# Side-chain substitutions in a minibinder designed against an ASCH domain-containing protein

The target was an ASCH domain-containing protein.

Target sequence: MTDHRDSPERNAMTDDTEDLQDTYPGAGTFRFGDTPELCQYLIGLVRQRKKTATCGAAADFADDPDSMPVVGRCDIAANWDGTPALVIRTTKVQQIRFCDVTEEMALAEGANDSLLGWRKDHKAYFKRNGGFDPEMMLVFEHFTLVEDLAGREL

Starting minibinder: SLEEFVERYRDEIQELGITDLDILIEQAEKSGEVREDPDGYFSVIFTYNGKKYRLYAFEGEELELDLLEEVEEQ

Computed backbone of the complex, before any changes:
Amino acid sequence: MTDHRDSPERNAMTDDTEDLQDTYPGAGTFRFGDTPELCQYLIGLVRQRKKTATCGAAADFADDPDSMPVVGRCDIAANWDGTPALVIRTTKVQQIRFCDVTEEMALAEGANDSLLGWRKDHKAYFKRNGGFDPEMMLVFEHFTLVEDLAGREL
Amino acid sequence: SLEEFVERYRDEIQELGITDLDILIEQAEKSGEVREDPDGYFSVIFTYNGKKYRLYAFEGEELELDLLEEVEEQ
């Protein structure tokens, strides 16, 4: 499943509890997917430890270089409404053509049981989000779930 | 090869709207953008009726035709 990373931005949250930027300095904020339903579905897969990878079109990162994932950095995945949902830590980043994605990489994204299923979903995603070419470059990242923010006081 | 790929998918290519296969082959050869990977991925770029296309197939998947751009006058 493909996703679109927003520009890093500071959370405007205020409360008497710990600020996420104090715990995760330098973290950017992003959303998985391009609709509310897809966003929440993908967040759920990360919570279940089924989703440990994500990718986006390399061209999108060229337009917003601050959004590029960095190995070792934590970033905040937001719910569709903008509230923080998860903290992930990037463990590997690679640039790879769509046509060279392997089944192991596709399965790590968590939403498909096969490379063919991954290709079908991602062709559709890229066609509605800037265009698809089977040889387009992707930024493909692996990550671990650091914290499920649903357990924090809101 | 390009000719083998086009012959293998002749009916499918014509159903996608590329009816003159000799023109397809000629334009694909001019583009110089034919790719055939050992894993069975095949791709070719060509101009047909003023439009630039990619025709491709992944192993185990259906043939695809994508419009890449409208081309200026020929």
């Amino acid at each position: 499943m493909t996703d679109h990373r927003d520009s890093p931005e500071r959370n405007a949250m205020t409360d008497d509890t710990e600020d996420l930027q104090d715990t995760y300095p330098g973290a950017g904020t992003f959303r998985f997917g391009d609709t509310p339903e897809l966003c929440q579905y993908l967040i759920g897969l990360v919570r279940q430890r089924k989703k440990t990878a994500t990718c986006g079109a390399a061209a999108d990162f060229a337009d917003d270089p601050d959004s590029m994932p960095v190995v070792g950095r934590c970033d905040i995945a937001a719910n569709w409404d903008g509230t923080p949902a998860l903290v992930i830590r990037t463990t590997k980043v690679q640039q790879i053509r769509f046509c060279d994605v392997t089944e192991e990489m596709a399965l790590a994204e968590g939403a498909n049981d096969s490379l063919l299923g991954w290709r079908k979903d991602h062709k559709a995603y890229f066609k509605r989000n800037g265009g698809f070419d089977p040889e387009m470059m992707l930024v493909f990242e692996h990550f671990t779930l650091v914290e499920d923010l649903a357990g924090r006081e809101l | 090869s390009l000719e083998e790929f086009v012959e293998r998918y002749r009916d499918e290519i014509q159903e996608l709207g590329i009816t003159d296969l000799d023109i397809l082959i000629e334009q694909a050869e001019k583009s110089g953008e034919v790719r055939e990977d050992p894993d069975g991925y095949f791709s070719v770029i060509f101009t047909y009726n003023g439009k630039k296309y990619r025709l491709y197939a992944f192993e185990g998947e259906e043939l695809e035709l994508d419009l890449l751009e409208e081309v200026e006058e020929q």

Every structure and outcome described here came from computation, with no experimental measurement of binding.

## 1. p.Phe58Leu and p.Glu61Arg

The first design changed two residues of the starting binder, which served as the reference. Phe58, on the third strand, had rested against the target's Phe98, Cys99, Arg119, Lys123 and Pro134. Glu61, in the following loop, had touched the target's Leu116 and formed salt bridges with its Arg119 and Lys123.

The design scored far below the reference, and no reliable binding geometry emerged. Leucine offered less surface than the ring, and arginine would have faced positive charges, so either substitution could have been responsible.

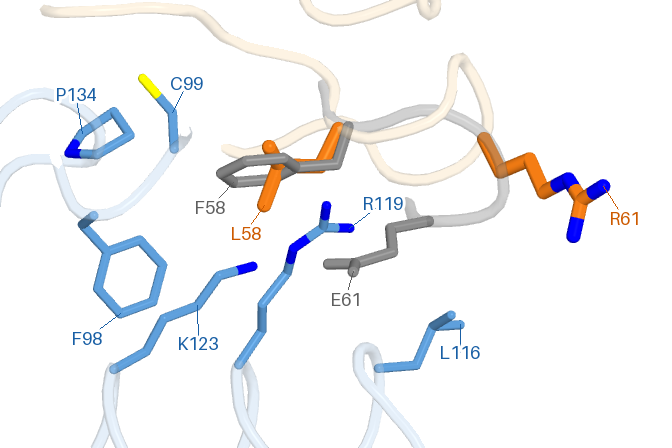
p.Phe58Leu and p.Glu61Arg overlaid on the reference pose by target Phe98, Cys99, Leu116, Arg119, Lys123 and Pro134, with old side chains gray, new ones orange and target residues blue. Each close-up shows one of several predicted models, with close polar atoms joined by dashes; a bond that most other predictions lack is treated as absent in the text.

## 2. p.Phe58Gln

Glutamine alone replaced the binder's Phe58, the ring lying among target Phe98, Cys99, Pro134, Arg119 and Lys123.

This substitution was predicted to be very harmful, and the binder could not be placed with confidence. A polar amide was probably a poor partner for a patch formed from nonpolar residues and the hydrocarbon stems of basic side chains.

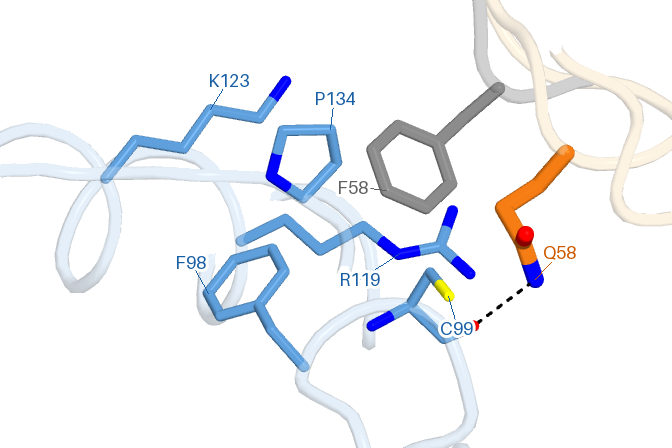
p.Phe58Gln beside target Phe98, Cys99, Arg119, Lys123 and Pro134.

## 3. p.Tyr41Leu and p.Glu61Arg

Tyr41, on the binder's second strand, had contacted target Cys99, Pro134 and Glu135 and was hydrogen-bonded to the last. It became leucine, while Glu61, the partner of target Arg119 and Lys123, became arginine.

In silico, the pair greatly underperformed the reference and left the binder's position uncertain. Leucine lacked both ring and hydroxyl, but its effect could not be separated from the charge reversal at position 61.

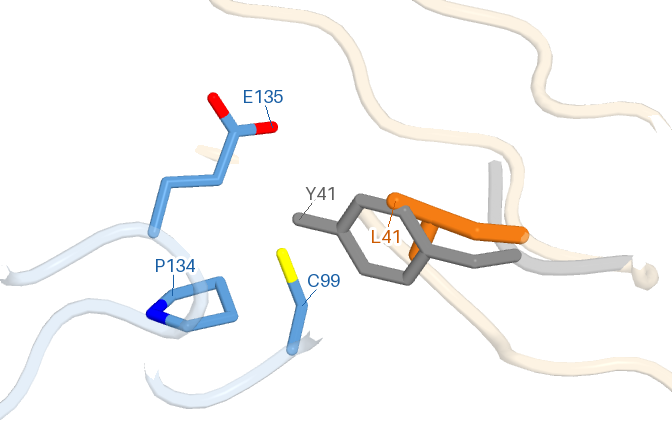
p.Tyr41Leu overlaid on the reference pose next to target Cys99, Pro134 and Glu135.

## 4. p.Phe58Tyr

This design added a hydroxyl to the binder's Phe58, retaining the ring that had met target Phe98, Cys99, Arg119, Lys123 and Pro134.

It scored far below the reference, without a dependable model of the complex. Aromatic character was apparently not enough: the hydroxyl may have crowded the site or been buried without a hydrogen-bonding partner.

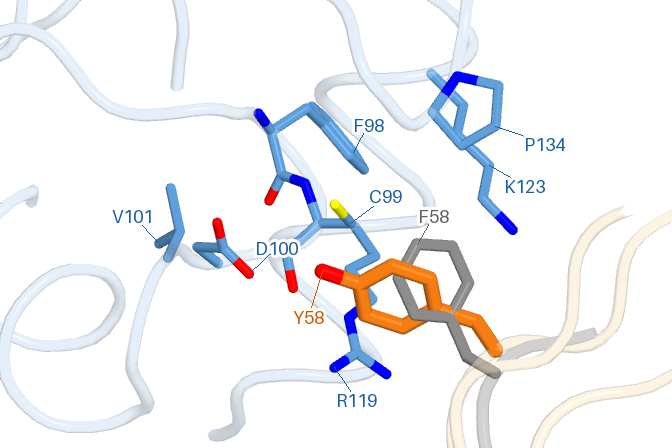
p.Phe58Tyr overlaid on the reference pose among target Phe98, Cys99, Asp100, Val101, Arg119, Lys123 and Pro134.

## 5. p.Val44Ala

Val44, on the binder's second strand, had made no persistent contact with the target and was shortened to alanine.

The design outperformed the reference by a wide margin in silico and took its place, so p.Val44Ala was carried forward. Ala44 also stayed clear of the target, leaving the gain unexplained by its contacts. A smaller side chain may have altered how the sheet bearing Tyr41, Arg54 and Phe58 sat within the binder's fold.

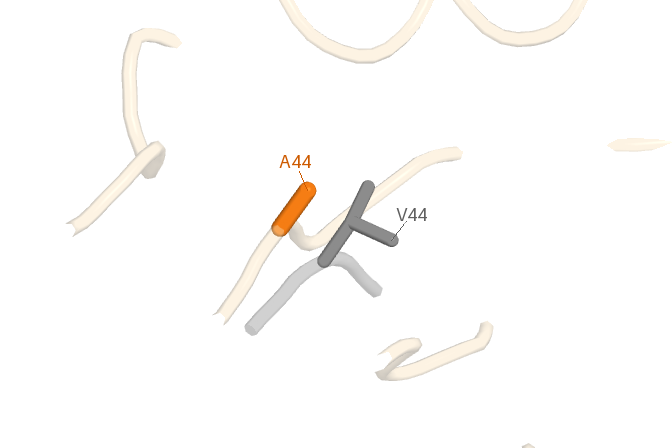
p.Val44Ala, with no target residue near enough to be drawn.

## 6. p.Tyr41Phe and p.Glu59Arg

The binder's Tyr41, which lay against target Cys99 and Pro134 and hydrogen-bonded to Glu135, lost its hydroxyl. Glu59, a binder loop residue that had only grazed target Arg119, became arginine.

Together the substitutions were predicted to be strongly harmful, and no convincing arrangement of the chains resulted. Loss of the hydrogen bond and repulsion from Arg119 were both plausible causes, but neither was tested alone.

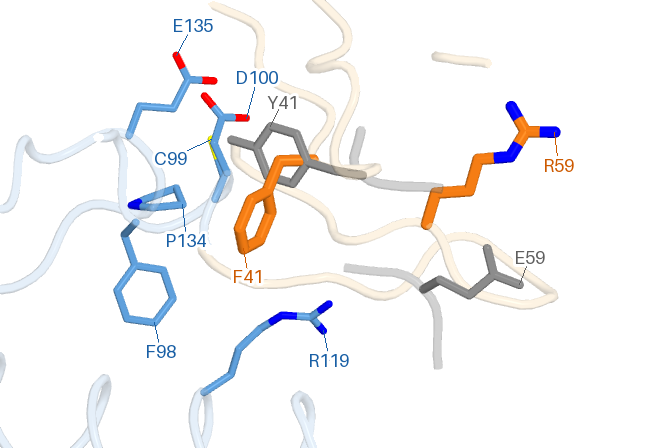
p.Tyr41Phe and p.Glu59Arg overlaid on the reference pose near target Cys99, Arg119, Pro134 and Glu135.

## 7. p.Arg54Tyr and p.Phe58His

Arg54, on the binder's third strand, had formed salt bridges with Asp133 and Glu135 in a target loop and leaned on Pro134 and Glu135. It became tyrosine, and histidine replaced Phe58 at the patch around target Phe98 and Cys99.

The resulting design scored far below the reference, with its docking unresolved. Tyrosine could not supply a positive charge, and histidine was smaller and more polar than phenylalanine; either or both may have mattered.

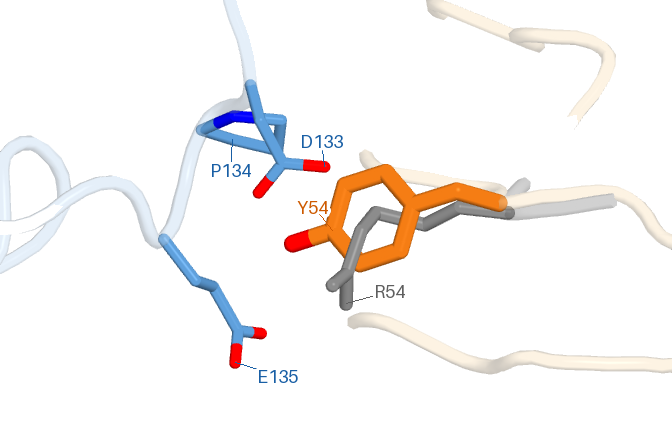
p.Arg54Tyr overlaid on the reference pose by target Asp133, Pro134 and Glu135.

## 8. p.Ile23Leu

Ile23, in the binder's second helix, had no lasting target contact and was exchanged for its isomer, leucine.

The substitution was predicted to be harmless, scoring about level with the reference, and was not retained. Leu23 likewise remained off the interface, and its similar size and hydrophobicity presumably left the helix much as before.

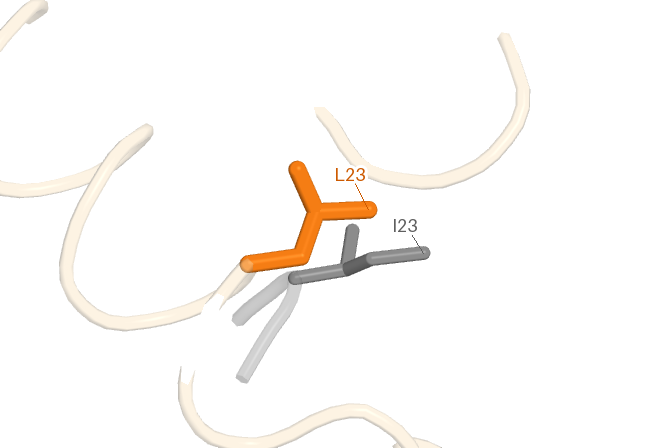
p.Ile23Leu, with no target residue within drawing range.

## 9. p.Arg54Tyr and p.Glu61Asp

Tyrosine again replaced the binder's Arg54, the partner of target Asp133 and Glu135. Binder Glu61, which had reached target Leu116, Arg119 and Lys123, was shortened to aspartate.

This combination underperformed badly in silico and gave no trustworthy pose. Aspartate preserved the charge but may have lacked the reach. Since p.Arg54Tyr also removed a charge, the tolerance of position 61 for a shorter acid remained unknown.

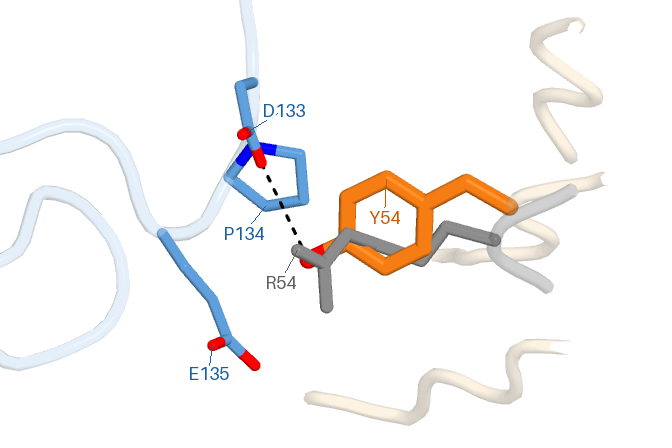
p.Arg54Tyr beside target Asp133, Pro134 and Glu135.

## 10. p.Glu29Lys

The charge of Glu29, a residue of the binder's second helix without stable target contacts, was reversed.

The design scored far below the reference. Lys29 did not engage the target either, so contacts offered no explanation. A disturbance of the binder's own electrostatics was one possibility.

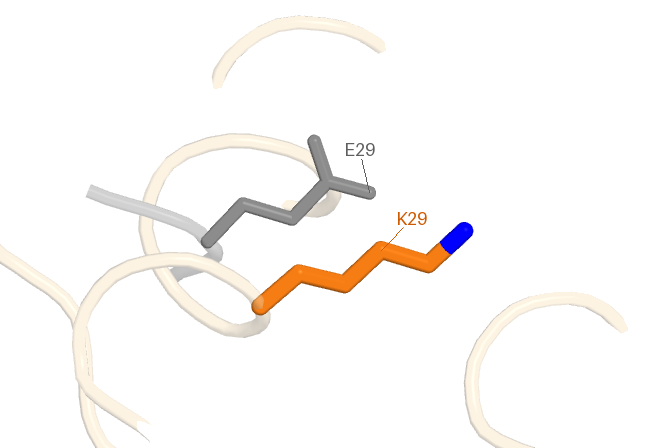
p.Glu29Lys, with no target residue close enough to appear.

## 11. p.Arg54Lys

Lysine preserved the positive charge of the binder's Arg54, which had bridged to target Asp133 and Glu135 while resting against Pro134 and Glu135.

The predicted effect was severely harmful. Lys54 kept the salt bridges and the contact with Pro134, but no longer lay closely against Glu135. This suggested that charge alone was insufficient, and that arginine's broad, flat guanidinium group suited the acidic loop better than a compact amine.

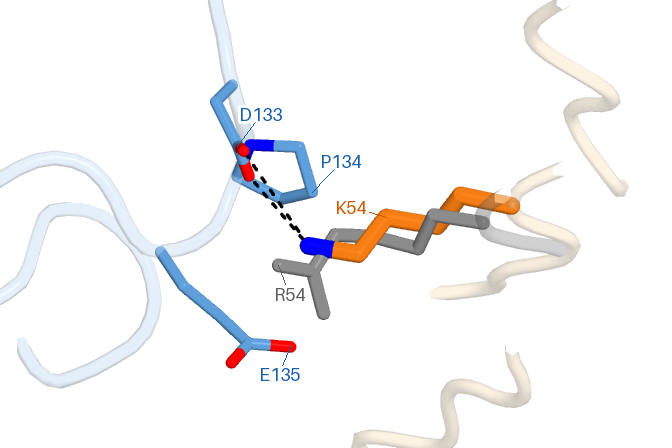
p.Arg54Lys with target Asp133, Pro134 and Glu135.

## 12. p.Tyr56Arg and p.Phe58Leu

Two rings on the binder's third strand were replaced. Tyr56, which had covered target Pro134, became arginine, and Phe58, which had touched that proline and the patch around target Phe98, became leucine.

The design fell far short of the reference in silico, and its placement was unreliable. Aromatic faces often stack well on proline, so losing both may have left Pro134 poorly covered, although the individual contributions were not resolved.

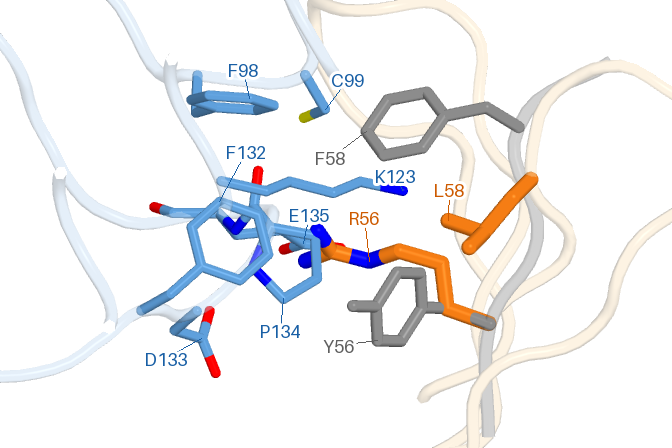
p.Tyr56Arg and p.Phe58Leu overlaid on the reference pose near target Phe98, Cys99, Lys123, Phe132 and Pro134.

## 13. p.Phe58Met

Methionine, nonpolar and flexible, replaced the binder's Phe58 where it had met target Phe98, Cys99, Arg119, Lys123 and Pro134.

The substitution scored far below the reference and yielded no credible bound model. Considered with the glutamine and tyrosine results, this implied that the site required both the shape and the nonpolar character of a plain phenyl ring.

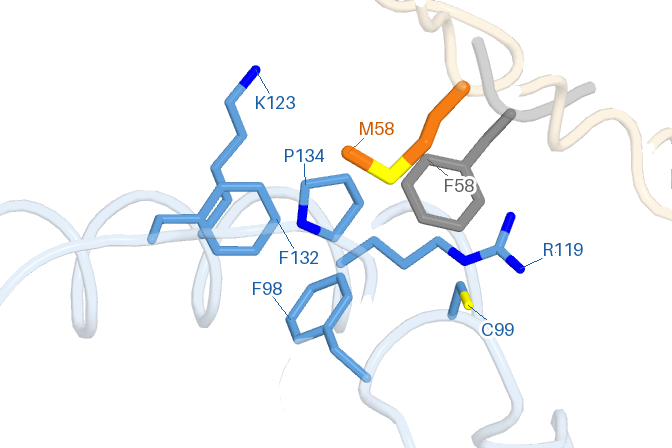
p.Phe58Met among target Phe98, Cys99, Arg119, Lys123, Phe132 and Pro134.

## 14. p.Arg35Ser

Arg35, on the binder's first strand, had formed a salt bridge with target Asp100 while sitting near the like charge of target Arg97. It was replaced by serine.

The design markedly underperformed the reference in silico. Ser35 only brushed target Arg97 and Glu135, while the binder's Asp37 gained a salt bridge to Arg97. That new pair and the relief of repulsion apparently did not compensate for losing the link to Asp100.

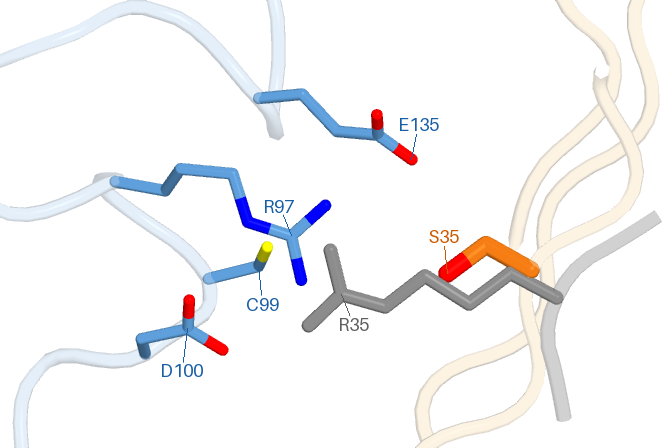
p.Arg35Ser near target Arg97, Cys99, Asp100 and Glu135.

## 15. p.Ile23Leu and p.Ala57Lys

The helix substitution p.Ile23Leu was combined with lysine in place of Ala57, between Tyr56 and Phe58 on the binder's third strand. Neither original residue had consistently touched the target.

The pair was predicted to be very helpful, and this design became the reference. Neither new side chain formed a lasting target contact, so the benefit appeared indirect. Because p.Ile23Leu alone had been neutral, the evidence pointed to Lys57, either by itself or in cooperation with Leu23.

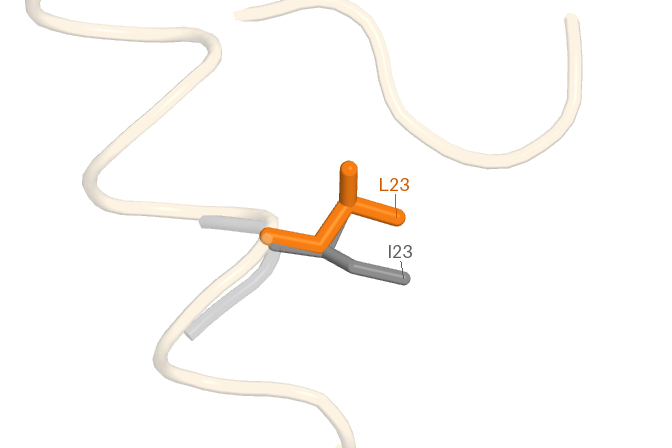
p.Ile23Leu, shown without target residues because none lay near enough.

## 16. p.Tyr41Glu

Glutamate replaced the binder's Tyr41, which still contacted target Cys99 and Pro134 and hydrogen-bonded to Glu135.

The design scored far below the reference, with no well-defined complex. As with leucine and phenylalanine here, the phenolic hydroxyl was lost. Glutamate also removed the ring and would probably have been repelled by Glu135.

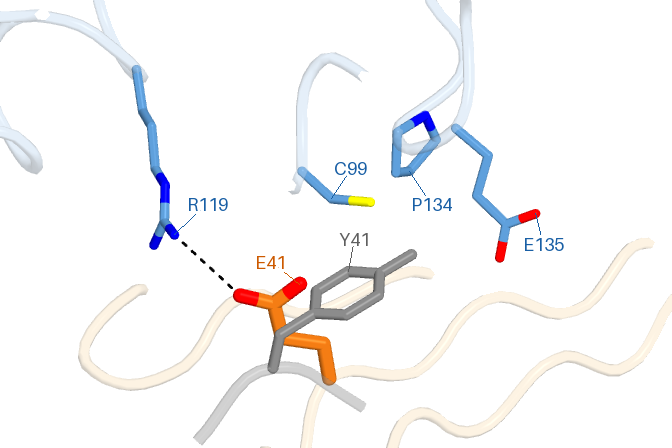
p.Tyr41Glu beside target Cys99, Arg119, Pro134 and Glu135.

## What the predictions favored

Design 15 was the best overall, carrying p.Ile23Leu, p.Val44Ala and p.Ala57Lys. It scored far above the starting binder, and its interface was predicted with confidence.

Final minibinder: SLEEFVERYRDEIQELGITDLDLLIEQAEKSGEVREDPDGYFSAIFTYNGKKYRLYKFEGEELELDLLEEVEEQ

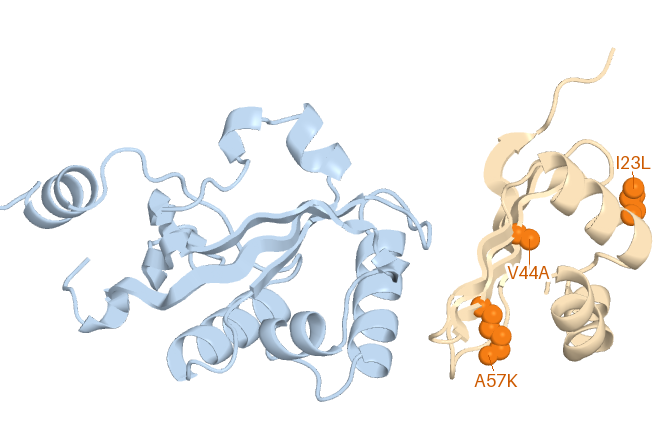
The final complex, with the target pale blue, the binder pale orange and side chains differing from the start as orange spheres.

The predictions favored an aromatic center with complementary charges around it. In the final model, binder Phe58 rested on target Phe98, Cys99, Arg119 and Pro134, and binder Tyr56 on target Phe132 and Pro134. Binder Tyr41 covered target Cys99 and Pro134 and, like binder Ser43, hydrogen-bonded to target Glu135.

The target's acids were best met by arginine: Arg54 for Asp133 and Glu135, and Arg35 for Asp100. Its basic Arg119 and Lys123 paired with the binder's Glu61, while the backbone of binder Glu59 hydrogen-bonded to Arg119. Support for the side chains at positions 56, 59 and 61 was less direct, because they were never varied alone.

Changes to avoid, according to the predictions, included replacing Phe58 even with tyrosine or methionine, shortening Arg35 to serine, exchanging Arg54 for lysine, and placing an acid at position 41. Positions away from the target also mattered: lysine at 29 was strongly disfavored, whereas every gain came from keeping the contacting side chains and altering others, with alanine at 44 and the pairing of leucine at 23 with lysine at 57.